Substitutions in a nanobody directed against a PIN family toxin

The target was a putative toxin-antitoxin system toxin component of the PIN family, from the Terrabacteria group.

Target sequence, possibly a single domain: MRVVLDTNVLIAAFITQGVCSDLLEHCLRHHTLIVSEFILAEFRRHLVRKFKYSPGEVNEALELLMLKVKMAVPAELENPVCRDPDDDFILGTALAGSAACIVTGDKDLLSLKKYKEIDIISPAQFGEYEARRQR

Starting nanobody, numbered sequentially rather than by an antibody scheme: EVQLVESGGGLVQAGGSLRLSCAASGFTYEIHEYDWYRQAPGKQRVVVASIALRGSTAYSNSVKGRFTISRDNAKNTVYLQMNSLKPEDTAVYYCAASTFDDYGRELEYWGQGTQVTVSS

Predicted starting complex, target first:
């Protein structure tokens, strides 16, 4: 299935080992991961500015990721949906990429539960969600 | 139970040195960053030093060149070496630790603080 991971899930997956890193590896093997330039730009900015990675380290990580993902240009939403406008870019990415789901820990996104035909789920819910879709 | 316990504070004369320690326990998630904050009387709490899991560091301009942050991952402990202390460094110093949970959310934990007093 086509899956969007929220920028913070991607950041957590890169920085630490745990549920988010296992989820990323699983999605790259078994699903189609959808990203956009917005997500990748935010990933780069946070790693460099907040987490003090060198631009070269981030570029290397992105080059490897880009070999395995599908790019989408975020659809413009007719009206703001989320309290944080950056979350609307996540919705736009998923819409443009025809994603089955968005995986996020963001409570504002999770409170939507669904946007159009796109399910919004937590990293912890992904395993059960995946199993239900394959039946 | 998650705990951060600071130690090593005290009274020191200007120009002196202190080494603060912060021992972390009870964490189920990997600590990707430690920070040292300080709060002077009547002022807001501000960050003075940070150290990432990878060892990269950042310092406020007021302490750069005088303070050194380090971490010992085997002991789950972060340190702040404070040299060339000035009366303006007088504050309560707080240790903070940041993790990512199973949802990819960043969580921040705080110690109780340790008093540093620098006399003229």
């Amino acid at each position: 299935m086509r899956v969007v991971l929220d920028t913070n899930v991607l950041i957590a997956a890169f920085i630490t080992q745990g549920v988010c890193s296992d989820l990323l590896e699983h999605c790259l093997r078994h699903h189609t991961l959808i990203v956009s330039e917005f997500i990748l730009a935010e990933f780069r900015r946070h790693l460099v500015r907040k987490f003090k990675y060198s631009p070269g380290e981030v570029n290397e990580a992105l080059e490897l990721l880009m070999l395995k993902v599908k790019m989408a240009v975020p659809a413009e939403l007719e009206n703001p949906v989320c309290r944080d406008p950056d979350d609307d870019f996540i919705l736009g990415t998923a819409l443009a990429g025809s994603a089955a789901c968005i995986v996020t820990g963001d409570k504002d996104l999770l409170s939507l539960k669904k946007y159009k035909e796109i399910d919004i789920i937590s990293p912890a819910q992904f395993g059960e969600y995946e199993a239900r879709r394959q039946r | 139970e998650v705990q951060l316990v600071e130690s090593g504070g005290g009274l020191v004369q200007a120009g002196g040195s202190l080494r603060l320690s912060c021992a972390a326990s009870g964490f189920t998630y990997e600590i990707h960053e430690y920070d040292w904050y300080r709060q002077a009387p009547g002022k807001q709490r501000v960050v003075v030093a940070s150290i990432a899991l990878r060892g990269s560091t950042a310092y406020s301009n007021s302490v750069k060149g005088r303070f050194t942050i380090s971490r010992d991952n085997a002991k789950n402990t972060v340190y702040l070496q404070m040299n060339s202390l000035k009366p303006e460094d007088t504050a309560v110093y707080y240790c903070a630790a940041s993790t990512f949970d199973d949802y990819g959310r960043e969580l921040e934990y705080w110690g109780q603080g340790t008093q540093v007093t620098v006399s003229s």

Every structure, and every gain, loss or lack of change in binding, was computed rather than measured.

The first design carried Asp102Asn in the nanobody's CDR3, and predicted binding moved sharply downward from that of the starting sequence, which served as the reference. Asp102 had rested against Val19 in a target helix, whereas the variant could not be placed reliably on the target. The substitution removed a negative charge with little change in shape, and a contact with valine did not explain so large a loss.

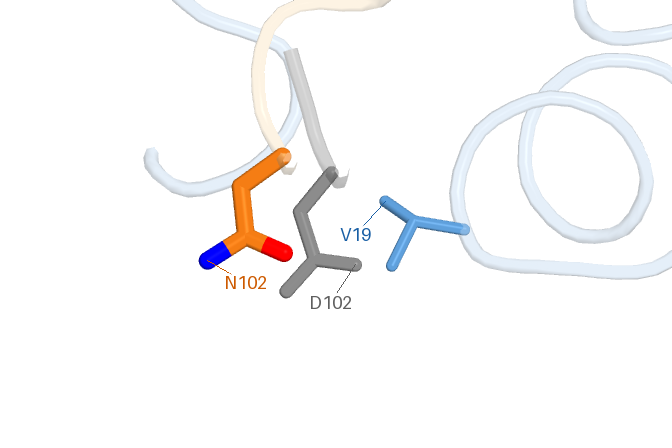
Asp102Asn beside target Val19, with the old side chain in gray, the new one in orange and target residues in blue. Each close-up shows one of several predicted models, with close polar atoms joined by dashes; only those that persist from model to model count as bonds in the text.

For the Glu30His + Arg105Leu variant, predicted affinity declined steeply. In CDR1, Glu30 had only grazed target Thr16 and Gln17, while Arg105 in CDR3 had lain against target Gly105 and Lys107. Leucine removed a positive charge from beside that lysine, which might have seemed helpful, yet no dependable complex emerged. The loss could not be assigned to either substitution alone.

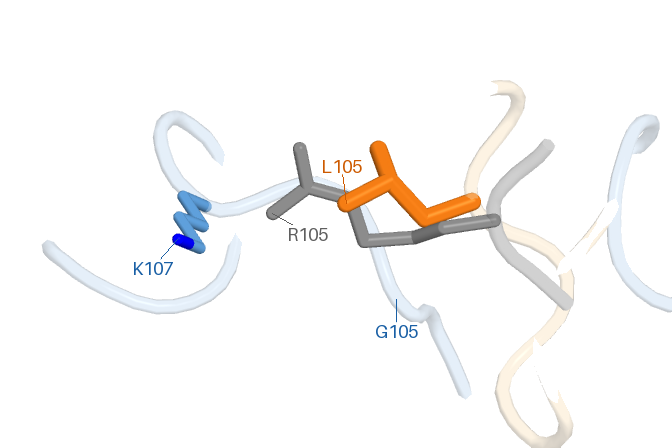
Arg105Leu with target Gly105 and Lys107.

The Arg54Leu variant was predicted to bind far less tightly than the reference. Arg54, in CDR2, had packed against target Tyr53 and formed a salt bridge with target Glu57. Leucine offered hydrocarbon surface without the reach or charge of arginine, a likely reason why its binding mode was left uncertain.

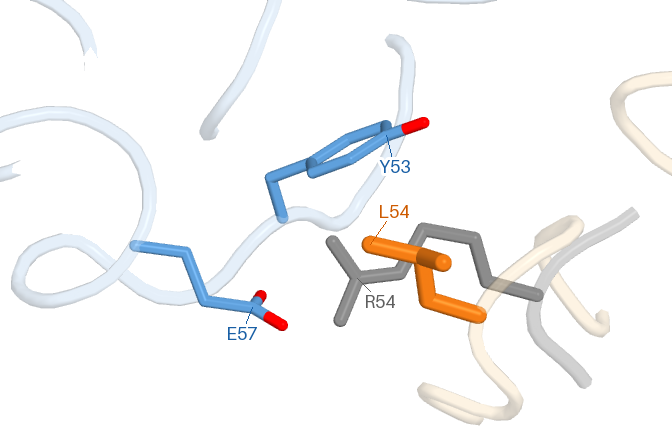
Arg54Leu with target Tyr53 and Glu57.

Tyr103Val, in CDR3, sent modelled binding far downward. The tyrosine had covered target Gly105, Ser122 and Pro123. A short, branched valine probably could not span this patch, and the nanobody no longer took up a well-defined position.

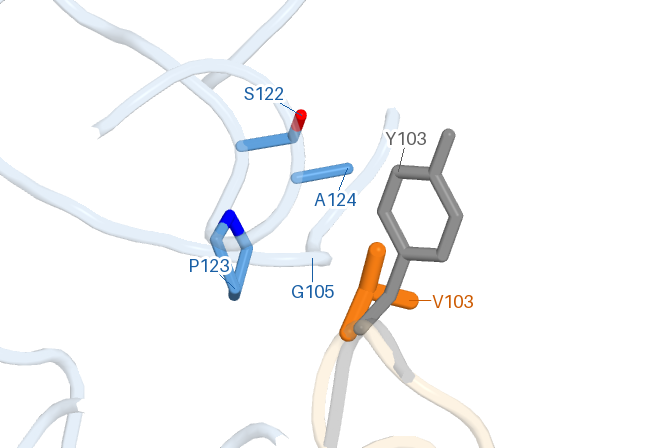
Tyr103Val with target Gly105, Ser122, Pro123 and Ala124.

For Tyr103Pro, computed affinity also declined greatly, and no trustworthy arrangement of the two proteins was found. Proline lacked the length to replace the tyrosine's contacts, and its ring, which restricts the backbone and removes the amide hydrogen, may also have distorted CDR3.

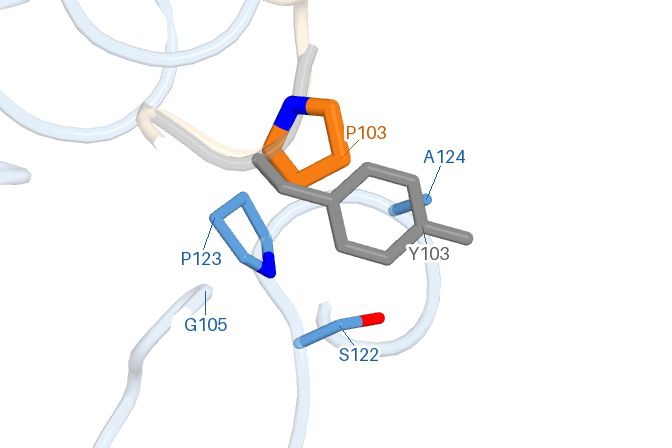
Tyr103Pro with target Gly105, Ser122, Pro123 and Ala124.

The Tyr103Met variant was expected to bind about as tightly as the reference. Methionine kept the contacts with target Gly105 and Ser122, gave up Pro123 and formed a hydrogen bond between its backbone and that of Gly105. Taken with valine and proline, this suggested that the position needed length more than an aromatic ring. The substitution was not retained.

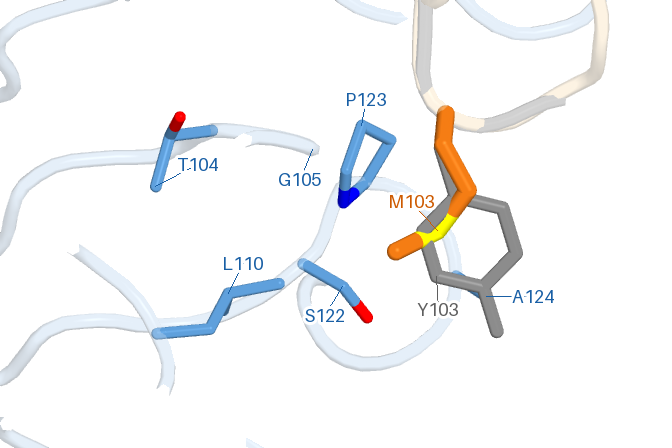
Tyr103Met with target Thr104, Gly105, Leu110, Ser122, Pro123 and Ala124.

With Arg54Val, predicted binding went downward, though less severely than with leucine. Valine likewise could not pair with target Glu57, so both results were consistent with a need for the arginine's charge. Neither variant gave a reliable structure, leaving the difference between them unexplained.

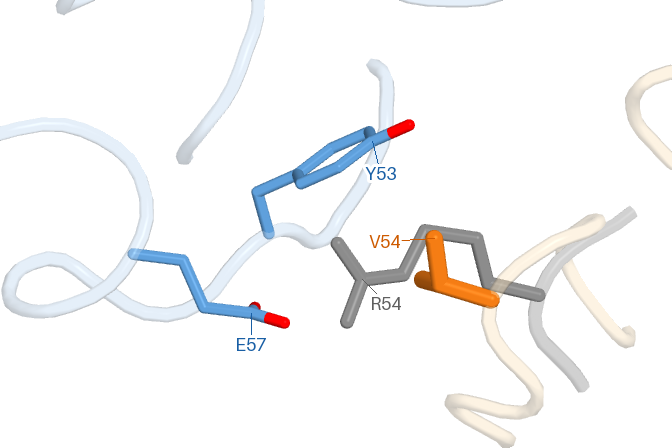
Arg54Val with target Tyr53 and Glu57.

For Leu53Val + Tyr103Val, modelled affinity fell heavily, and the bound arrangement was unresolved. Leu53 in CDR2 had made only marginal contact with target Ile15. Since Tyr103Val had been very damaging alone, the pair revealed little about position 53. The starting sequence remained the reference.

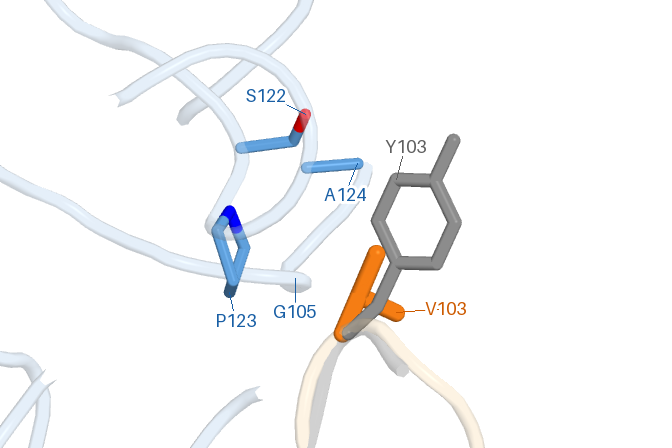
The Tyr103Val substitution of this pair, with target Gly105, Ser122, Pro123 and Ala124.

The His32Pro + Ala52Asn variant was predicted to bind much more tightly and became the new reference. In CDR1, proline sat against target Ile15 and Phe51 as histidine had, presenting a nonpolar ring to two hydrophobic residues. In CDR2, Ala52 had scarcely reached target Phe51, whereas asparagine hydrogen-bonded to the target's loop backbone at Phe51 and Lys52. Elsewhere, nanobody Glu33 gained contact with target Phe51 and a salt bridge to Lys52, while target Lys50 acquired a hydrogen bond with nanobody Ser98 and lost its salt bridge with nanobody Glu106. A closer fit around this stretch of the target plausibly explained the gain, although the two contributions could not be separated.

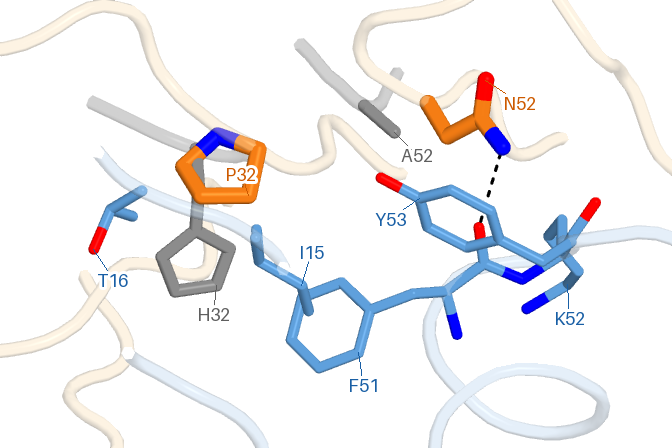
His32Pro + Ala52Asn with target Ile15, Thr16, Phe51, Lys52 and Tyr53.

Adding Glu33Asp in CDR1 drove computed binding steeply downward, and the substitution was discarded. Glutamate had lain against target Phe51 while pairing with target Lys52, but the variant yielded no credible complex. Aspartate kept the charge on a side chain one methylene shorter, perhaps too short to make both interactions.

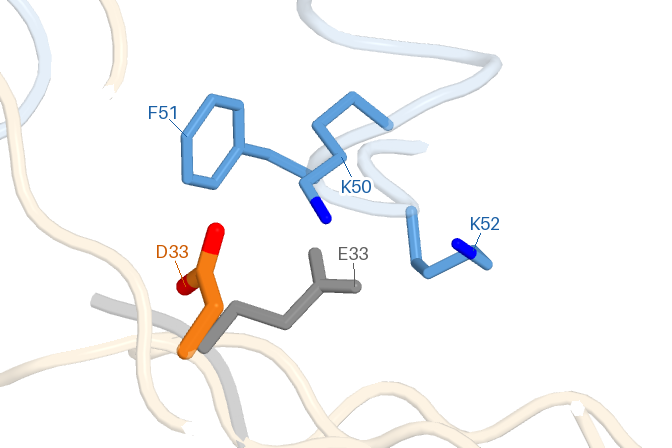
Glu33Asp, laid onto the earlier design's pose, with target Lys50, Phe51 and Lys52.

For the Tyr29Ser variant, predicted affinity improved, and this design became the reference. The CDR1 tyrosine had merely brushed target Gln17, and the small, polar serine made no consistent contact with the target. The contacts therefore did not account for the improvement.

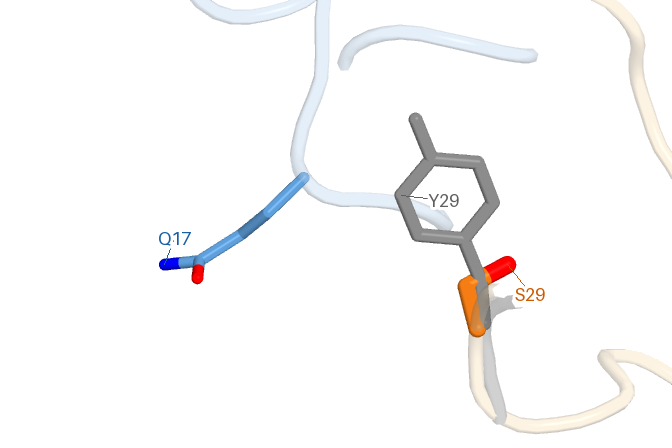
Tyr29Ser with target Gln17.

The Glu33Leu variant was modelled as binding more tightly than the reference and replaced it. Glu33 had by then been forming salt bridges with both target Lys50 and Lys52, besides touching Phe51. Leucine surrendered the bridges and settled against target Lys50 and Phe51. Exposed salt bridges often contribute little because water competes for the charges, so nonpolar contact with the aromatic ring and the lysine's hydrocarbon stem may have been worth more.

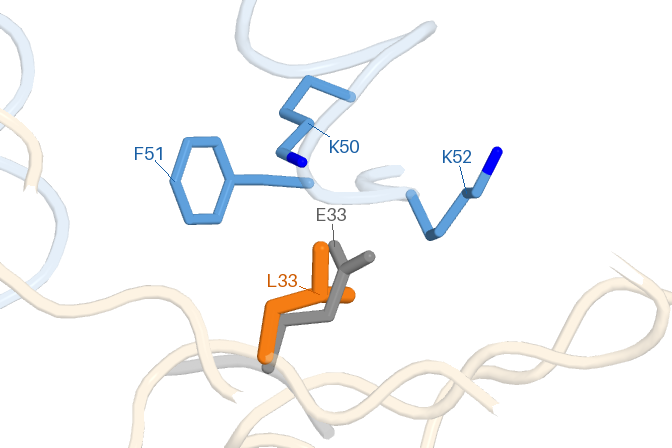
Glu33Leu with target Lys50, Phe51 and Lys52.

Leu33Gln + Ser50Thr shifted predicted binding downward, and neither substitution was kept. Glutamine still touched target Phe51 but exchanged leucine's packing against target Lys50 for a hydrogen bond to its backbone. In CDR2, threonine contacted target Lys52 as serine had. Renewed polarity at position 33 was a possible cause, but the threonine's extra methyl group could not be excluded.

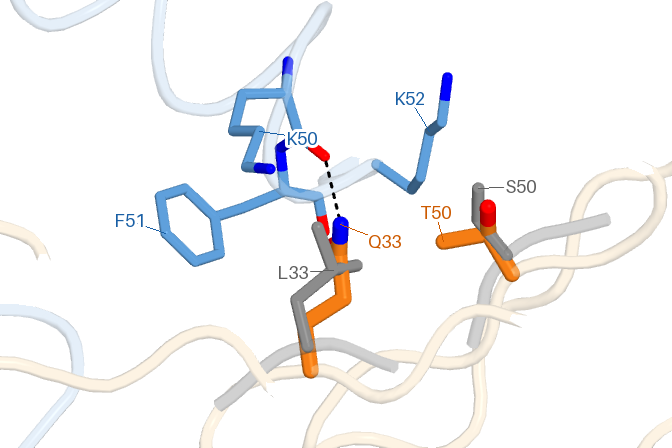
Leu33Gln + Ser50Thr with target Lys50, Phe51 and Lys52.

For Pro32Thr, expected affinity declined, so proline was retained. Threonine reached target Ile15 but not Phe51, and nanobody Ser98 lost both its hydrogen bond to target Lys50 and its contact with Phe51. The rigid proline may thus have helped to position neighbouring parts of the interface as well as covering the hydrophobic pair.

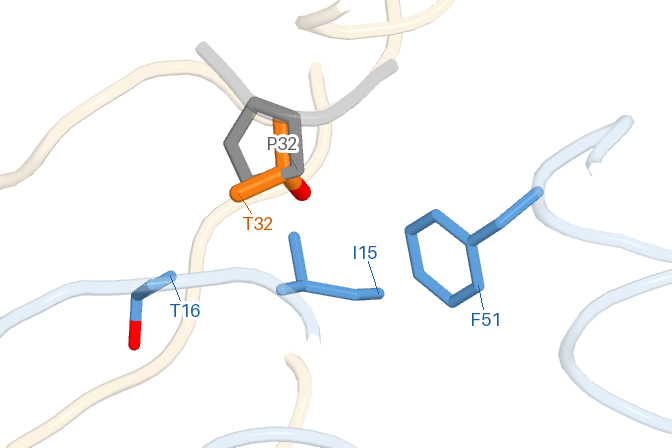
Pro32Thr with target Ile15, Thr16 and Phe51.

The Leu33Trp variant was predicted to bind far less tightly than the reference and was set aside. Tryptophan lay against target Phe51 and Lys52 rather than Lys50 and Phe51. Around it, nanobody Pro32 parted from target Phe51, nanobody Ser50 from target Lys52, and nanobody Ser98 lost its hydrogen bond to target Lys50. The indole was apparently too bulky and pushed its neighbours out of contact.

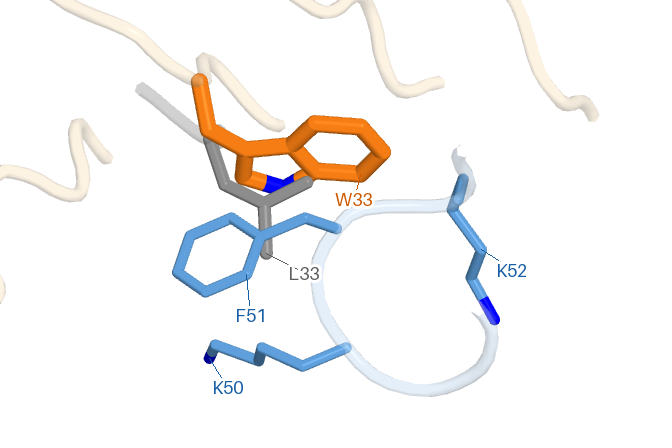
Leu33Trp with target Lys50, Phe51 and Lys52.

The highest-ranked design of the series carried Tyr29Ser + His32Pro + Glu33Leu + Ala52Asn. Its predicted binding was far stronger than that of the starting nanobody, and its interface was modelled with confidence.

Its sequence was: EVQLVESGGGLVQAGGSLRLSCAASGFTSEIPLYDWYRQAPGKQRVVVASINLRGSTAYSNSVKGRFTISRDNAKNTVYLQMNSLKPEDTAVYYCAASTFDDYGRELEYWGQGTQVTVSS

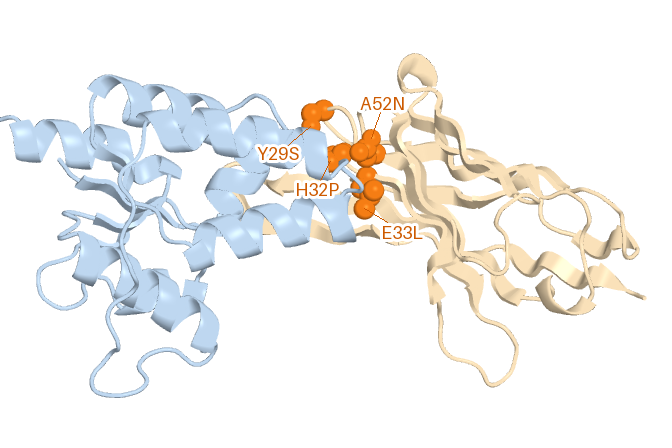
The whole final complex, with the target in pale blue, the nanobody in pale orange and the side chains that differ from the start as orange spheres.

Overall, the predictions favored a binder that surrounded target Ile15 and Phe51 with well-fitted nonpolar side chains: proline at position 32, a medium-sized leucine at 33, and Phe100, which was never varied and also reached target Ile11 and Ala12. Polar groups bordered this core. Nanobody Asn52 bonded to the backbone of target Phe51 and Lys52, nanobody Arg54 paired with target Glu57, and nanobody Asp35, Ser98 and Glu108, also unvaried, engaged target Lys50. The predictions further favored aspartate over asparagine at nanobody position 102, a long side chain such as tyrosine or methionine at 103, and serine over tyrosine at 29. They weighed against aspartate or tryptophan at 33, threonine at 32, leucine or valine at 54, and valine or proline at 103.